The site on this DinB-like domain-containing protein from Bacillales poses a problem of mixed chemistry. Its helices and loops are crowded with carboxylates, with aromatic, aliphatic and a few basic side chains among them, so a binder has to cover greasy patches without stranding charges away from water. Every structure and binding outcome here is an in silico prediction, not a measurement.

The target sequence: MQRKTLNVEALPGFEPEIGRWIWGLEEVRRTILKRLAGIRYEHLNHKAAGRQSIGSLLYHIALIEADWLYVEVLESDWDPKIKACFPWDHRTEDNHLSEVPDQSLDEHLHRMQRVRHELLAHFRGMDLSDWRRPRQLEPYDVTPEWVIYHLIEHESHHRGQIFQLLRELEQA

The starting binder, a 116-residue nanobody: EVQLVESGGGLVQAGGSLRLFCAASGFTFSKAKMAWLRQAPGKRREWVALIRFETNTSYADSVKDRFTISRDNAKNTVSLQMNSLKPEDTAIYFCAREVLEDFELWGQGTQVTVSS

A model of the two together, with the target as the first chain:
Amino acid sequence: MQRKTLNVEALPGFEPEIGRWIWGLEEVRRTILKRLAGIRYEHLNHKAAGRQSIGSLLYHIALIEADWLYVEVLESDWDPKIKACFPWDHRTEDNHLSEVPDQSLDEHLHRMQRVRHELLAHFRGMDLSDWRRPRQLEPYDVTPEWVIYHLIEHESHHRGQIFQLLRELEQA
Amino acid sequence: EVQLVESGGGLVQAGGSLRLFCAASGFTFSKAKMAWLRQAPGKRREWVALIRFETNTSYADSVKDRFTISRDNAKNTVSLQMNSLKPEDTAIYFCAREVLEDFELWGQGTQVTVSS
């Protein structure tokens, strides 16, 4: 067996610098999907007191990705077709993450893929000057570069929560 | 200086309607996500509605289909139309900006009281 090489390889179809960052975002997603392969419906939708289900966390990941893409990067309202993928609001009335109705893994993955498809399409057309151009919003200026960094960190954080919930359910 | 000034509250019978207004100043209003929150006596502050730039809106389950959030970027105002009011809608209503998935509150709020 040859030695494994751990390397960041810019995804094709992007400016090379952007493609390296997108590789990181895709790598986080790949590790989540690998771990969720074969998850039982009951585990995906299990709701413990004071905790989000894994399904609700997947919904939240996709929703945050869409919001940062449209609001911060594109400075626009969401595409109506993407908004249609999010019939439930992700916050409770006391500003905590909400639970969403039980769904299959395939339904969650489809939602996540629809959003990622749009994100990738917009970043493929981006040059480095736009990648670093601040969007002037209230109350901050933010670049598409910073948005991708944030999405990597956000999904990685929730990946940790998902993996912890899976460990607990597998030991029960 | 950021200012959000709520108005339009009052006493209304159950089943009635009321329209709240929020006047904004001190920032580029059209570049901000805006929201309404409410707080009933002895309860935690609750999110009610959110509006992004023009048409992308979200609502708490308890008010969905009864309340409508809207904005007028030319007048720097955000509004909340409240229909089919219930006694449980009684609260102080606050206008807010959403920043990094949290809410900035700047005003004193406007009292809505729904009698049965």

Numbering runs sequentially along each chain and follows no antibody scheme. At the start, the binder's CDR1 lies against target E138, and CDR2 runs along the target from D67 to D89. CDR3 reaches target I64, W68, R91 and Y140, while the framework meets target D89 and E93.

We begin with T57→A and E98→Y, which together seem strongly favorable to predicted binding. Binder position 57 keeps its backbone hydrogen bond to target K83. In CDR3, E98 only grazes target R91, whereas the tyrosine hydrogen-bonds to target H90. Binder K31, R52 and S58 also gain packing against target E138, W78 and D89, respectively. The tyrosine's bond is a tempting explanation, but the swaps arrive together and neither can take the credit. Both are carried forward.

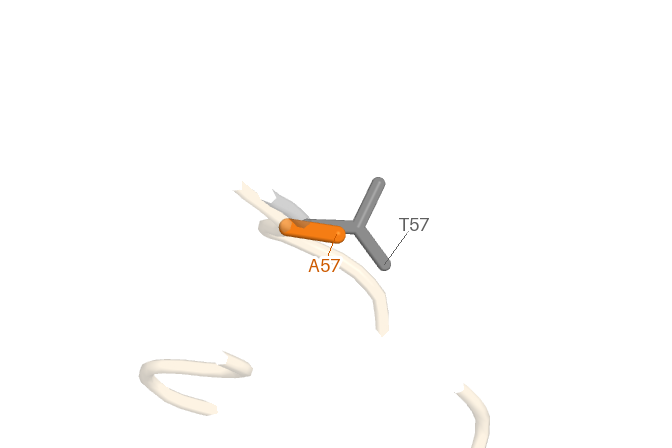
Binder T57→A, with no target residue near enough to draw; close-ups show the old side chain in gray, the new in orange and target residues in blue. Here and below, any dashes link polar atoms that lie close in one sampled model; the text goes by what most predictions agree on, which may be fewer bonds.

The predicted effect of K31→L, T55→W, N56→L and S58→D is much weaker binding than in the best design so far. No reliable pose emerges, so we can only reason from the old contacts. The first three swaps remove polar groups that bond to target E75, D77 and K83, and the fourth puts a carboxylate where serine touches target D89. Any of these could contribute, and none is kept.

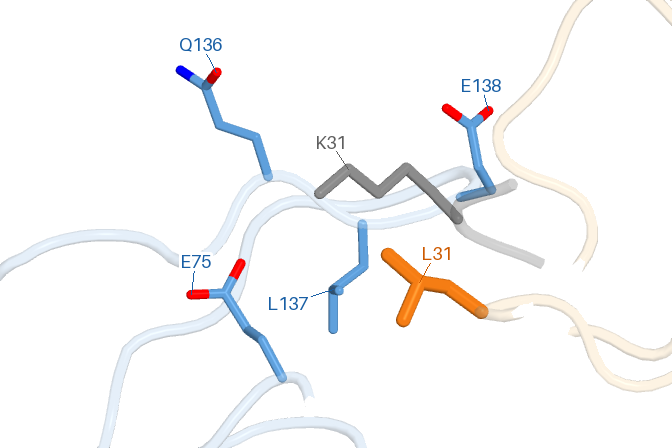
Binder K31→L with target E75, Q136, L137 and E138.

When you put in F27→V, F53→W, N56→Y and R97→K, predicted affinity falls. Binder W53 actually adds contact with target L137 and a hydrogen bond to the backbone of target E75, while V27 and K97 still engage target E138. However, binder Y56 loses the asparagine's hydrogen bond to target K83, and A57 loses its backbone bond to that same lysine. Perhaps the larger rings displace CDR2. The set is dropped.

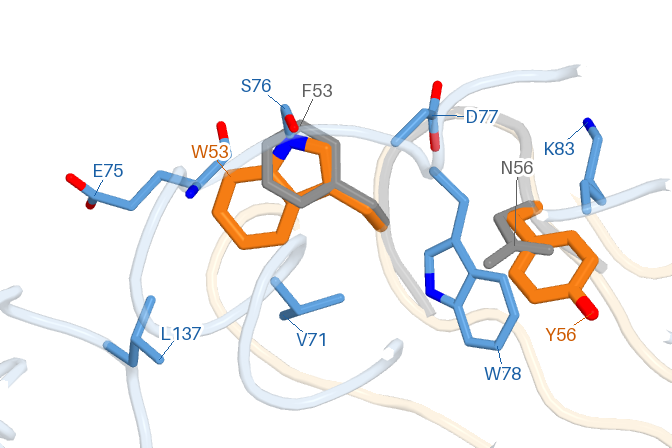
Binder F53→W and N56→Y with target V71, E75, D77, W78, K83 and L137.

The verdict on T28→Y with K33→Y is far poorer predicted binding, and the complex cannot be placed with confidence. In the best design so far, T28 lies against target E138, and K33 bridges target D67 and E72 while touching V71. Tyrosine cannot supply a positive charge between two carboxylates, a plausible cost, although the new bulk at binder position 28 may matter too.

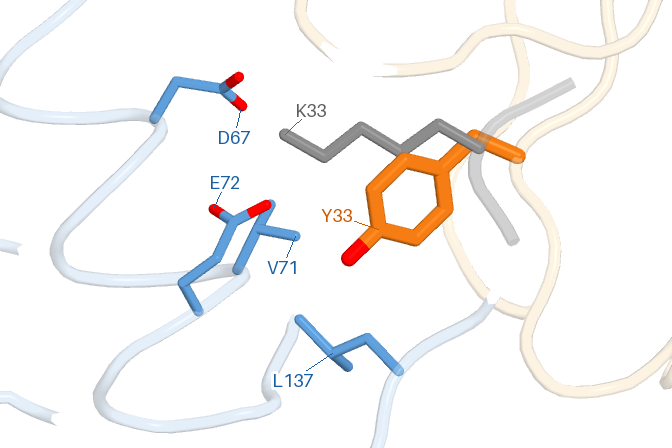
Binder K33→Y with target D67, V71, E72 and L137.

R52→K with A57→L is unfavorable for modelled binding. Binder R52 forms a salt bridge with target D67, rests against W78 and hydrogen-bonds to H90; lysine keeps only the salt bridge. Binder L57 gives up the backbone bond to target K83, and K33 loses its bridge to target D67. New hydrogen bonds elsewhere apparently do not compensate. I suspect the broad, flat guanidinium offers more here than charge alone.

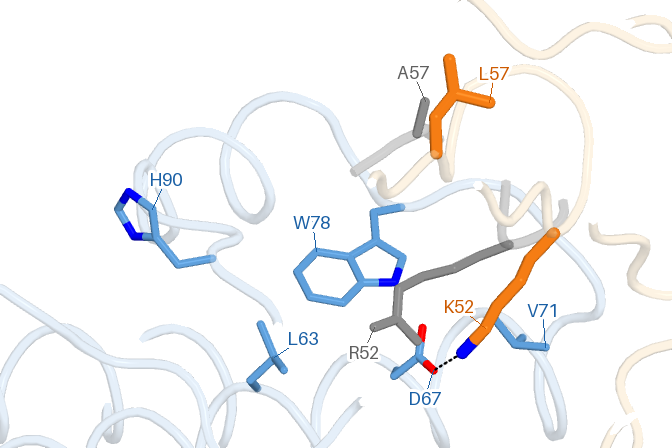
Binder R52→K and A57→L with target L63, D67, V71, W78 and H90.

The variant carrying N56→V and E104→D classifies as affinity-enhancing in the prediction. Binder V56 gives up the hydrogen bond to target K83, but keeps its backbone bond to D77 and packs against both D77 and W78. A compact hydrophobe may suit that spot beside the indole. Binder D104 only brushes target P139, which R97 now packs against, and binder R44 loses a salt bridge to target D94. The contributions cannot be separated, and both swaps join the best design so far.

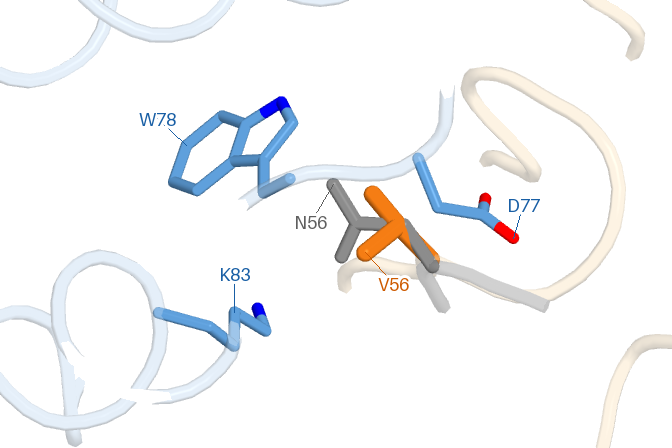
Binder N56→V with target D77, W78 and K83.

It seems that F27→G, S58→E, Y59→F and D104→M are strongly unfavorable to predicted binding, leaving no trustworthy pose. Glycine removes the side chain that covers target E138, and binder E58 could be repelled by target D89. Binder Y59 bonds to D89 through its backbone, which phenylalanine could also do, and D104 has little contact to lose, so the first two swaps are the more natural suspects.

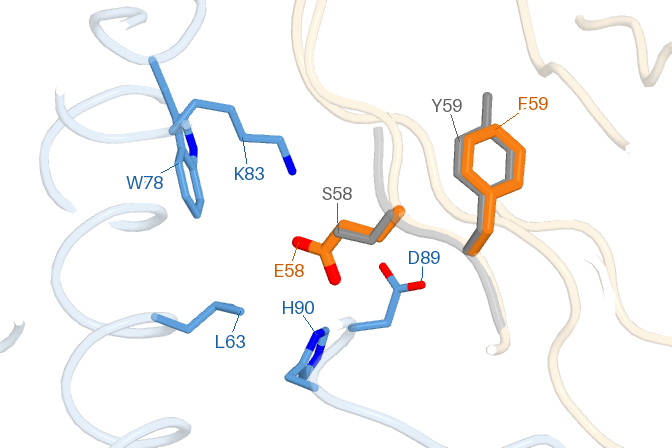
Binder S58→E and Y59→F, laid onto the earlier design's pose, with target L63, W78, K83, D89 and H90.

The effect of F27→L, K31→N, F53→Y and V56→L is a large drop in computed binding. Binder L27 still touches target E138, N31 loses the salt bridge to target E75, and Y53 adds a hydrogen bond to that glutamate's backbone. Binder L56 stays against target W78, but R52 comes off that ring and A57 loses its bond to target K83. CDR2 may be crowded, though these modest changes hardly explain so large a drop.

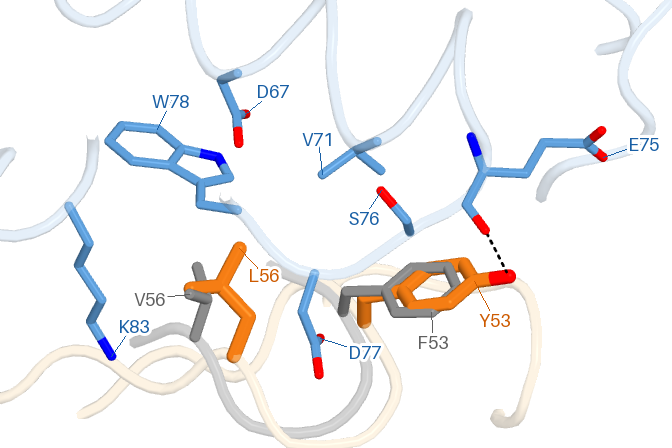
Binder F53→Y and V56→L with target V71, E75, D77, W78 and K83.

When you introduce A32→L and F53→L, expected affinity falls sharply. Binder L32 touches target E138 as the alanine does, but R97 loses both its salt bridge to E138 and its packing against target P139. Binder L53 trades packing against target D77 for a backbone hydrogen bond, and R52 loses its bond to target H90. The cost may lie in these disturbed arginines, neither of which is itself swapped.

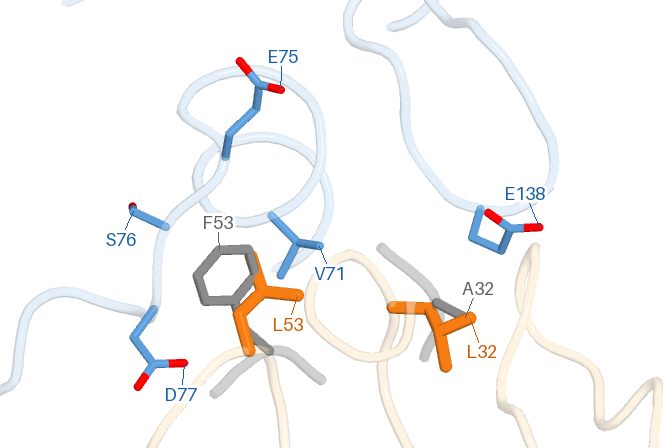
Binder F53→L and A32→L with target V71, E75, S76, D77 and E138.

For T55→I with Y59→D, the bottom line is much poorer predicted binding, with no dependable structure to inspect. Isoleucine lacks the hydroxyl with which binder T55 can bond to target D77. Aspartate puts a negative charge on a residue whose backbone bonds to target D89. Either could sit badly on this acidic surface.

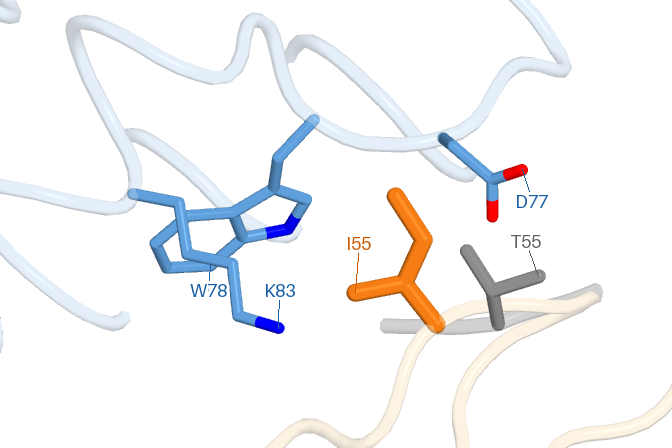
Binder T55→I with target D77, W78 and K83.

T28→Y with R52→M is highly unfavorable for predicted binding, and the pose is uncertain. Methionine is long and flexible, but cannot reproduce the arginine's salt bridge to target D67 or its polar grip on target H90. That makes chemical sense as a cause, yet T28→Y has now appeared in two heavy losses without being tested alone, so it remains under suspicion.

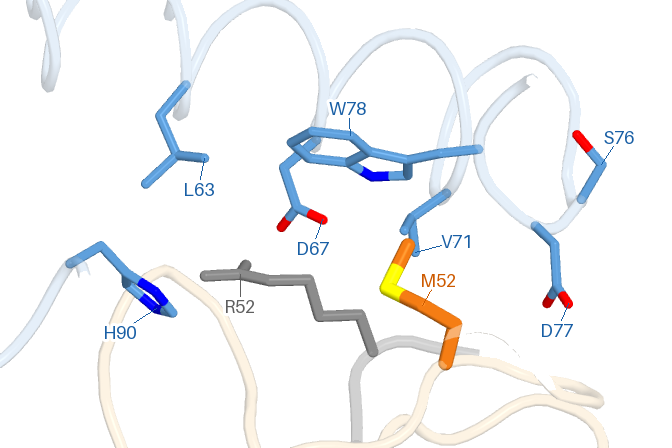
Binder R52→M with target L63, D67, V71, W78 and H90.

The combination of F53→K and E101→Q comes out as strongly affinity-reducing in the prediction, again without a convincing pose. In the best design so far, the F53 ring lies across target V71 and E75 to D77. Binder E101 hydrogen-bonds to target H60 and H154 and forms a salt bridge with R91. Lysine removes the flat packing face and glutamine removes the charge, so two separate anchors may be weakened at once.

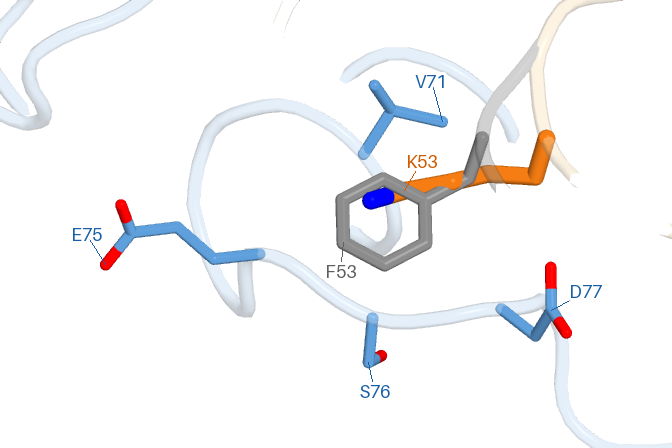
Binder F53→K with target V71, E75, S76 and D77.

Placed in the best design so far, F27→M, R52→S, T55→N and A57→P appear very unfavorable to modelled binding. The complex is too uncertain to read contacts from. Serine is presumably too short to span target D67, W78 and H90 as arginine does, and proline constrains a stretch of binder backbone that bonds to target K83. The other two swaps cannot be cleared of blame.

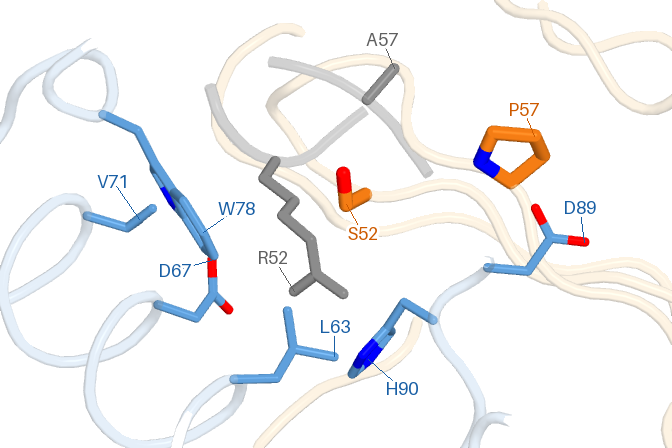
Binder R52→S and A57→P with target D67, W78, D89 and H90.

The effect of F27→I, F29→L, V99→A and F103→Y is improved predicted binding. The local contacts do not explain it: binder I27 still packs against target E138, A99 keeps target P139 but leaves Y140, and neither L29 nor Y103 makes steady contact. Elsewhere, binder R52 gains a salt bridge and S58 a hydrogen bond to target D89, and R44 regains its bridge to target D94. Binder K31 loses its bridge to target E75, and some framework packing goes too. The nanobody may be settling a little differently. All four swaps are carried forward.

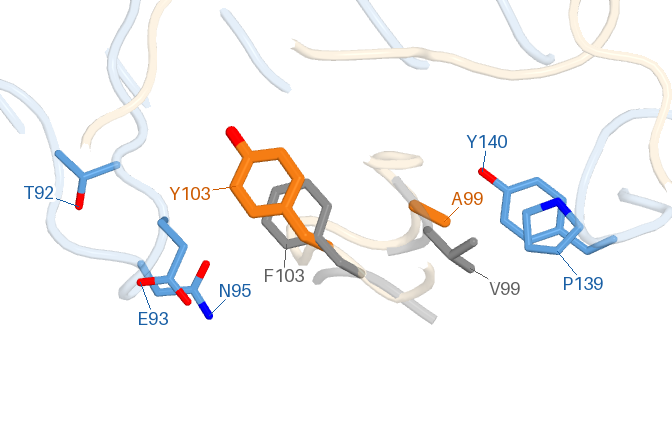
Binder V99→A and F103→Y with target T92, E93, N95, P139 and Y140.

When you put R52→F and F53→I into this binder, computed affinity falls steeply. Binder F52 packs against target D67, W78 and H90, but cannot form the salt bridges to D67 and D89. Binder I53 retains only target V71 from the ring's footprint, and E101 loses its bond to target H154. Covering a carboxylate with an uncharged ring is probably a poor exchange for pairing with it.

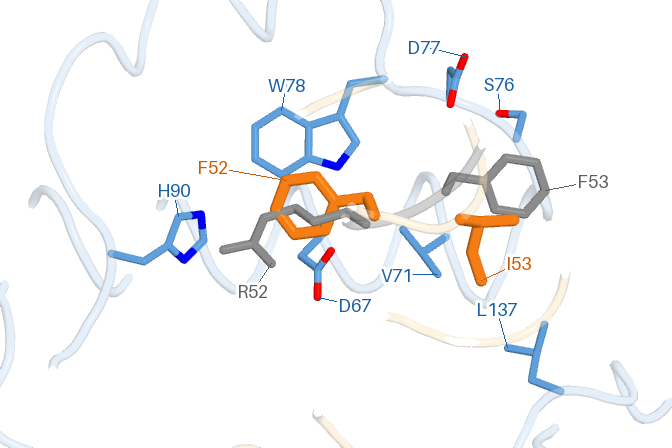
Binder R52→F and F53→I with target D67, V71, S76, D77, W78 and H90.

The upshot of A57→V, S58→T, D102→N and Y103→H is far poorer predicted binding. Binder V57 loses the backbone bond to target K83, and T58 only skims target D89, where serine makes a hydrogen bond. Nearby, binder R52 leaves target W78 and V56 loses its backbone bond to target D77. Binder N102 stays marginal, while H103 gains contact with target E93. The adjacent β-branched side chains may unseat CDR2, and the set is discarded.

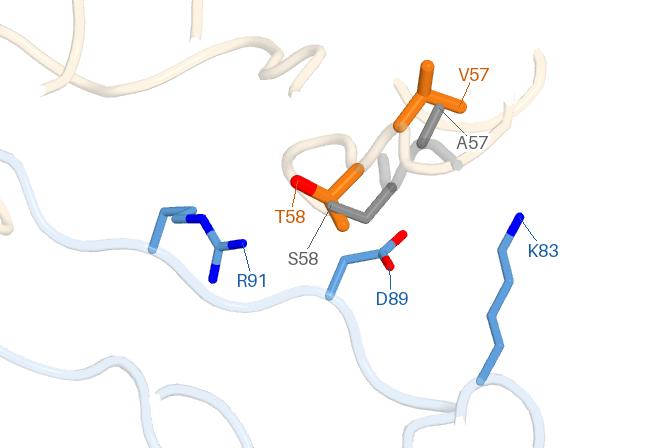
Binder S58→T and A57→V with target K83, D89 and R91.

The best design overall carries F27→I, F29→L, N56→V, T57→A, E98→Y, V99→A, F103→Y and E104→D. It is predicted to bind far better than the starting nanobody, and its modelled interface is confident.

Its sequence: EVQLVESGGGLVQAGGSLRLFCAASGITLSKAKMAWLRQAPGKRREWVALIRFETVASYADSVKDRFTISRDNAKNTVSLQMNSLKPEDTAIYFCARYALEDYDLWGQGTQVTVSS

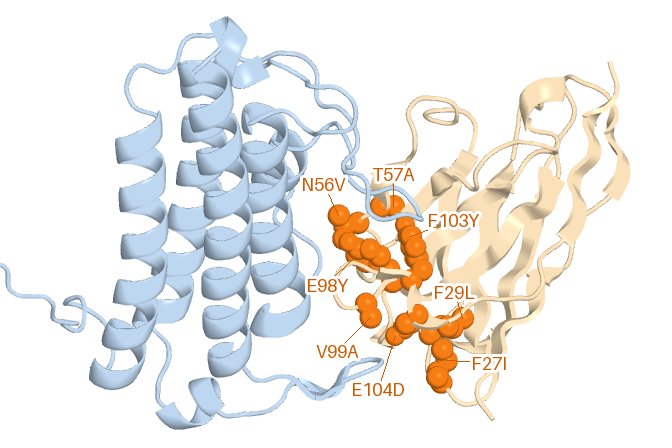
The final complex, with the target in pale blue, the binder in pale orange and side chains that differ from the start as orange spheres.

What the predictions favor against this target is positive charge placed against its carboxylates: binder K33 at target D67 and E72, R52 at target D67 and D89, and R97 at target E138. Binder E101 supplies the opposite charge for target R91, beside H60 and H154. Packing surrounds these pairs, with binder F53 across target V71 and E75 to D77, L100 against target W68 and Y140, and I27 against target E138, which the CDR1 backbone also holds.

Along CDR2, the predictions favor compact side chains that let the backbone bond to target D77 and K83: threonine at 55, valine at 56 and alanine at 57, followed by serine at 58 for target D89. They argue against replacing binder R52 or F53, even conservatively, against added bulk at 55 to 58, and against acids beside target D89. Every step combines swaps, so these preferences are inferred from sets of changes and none is established for a single residue.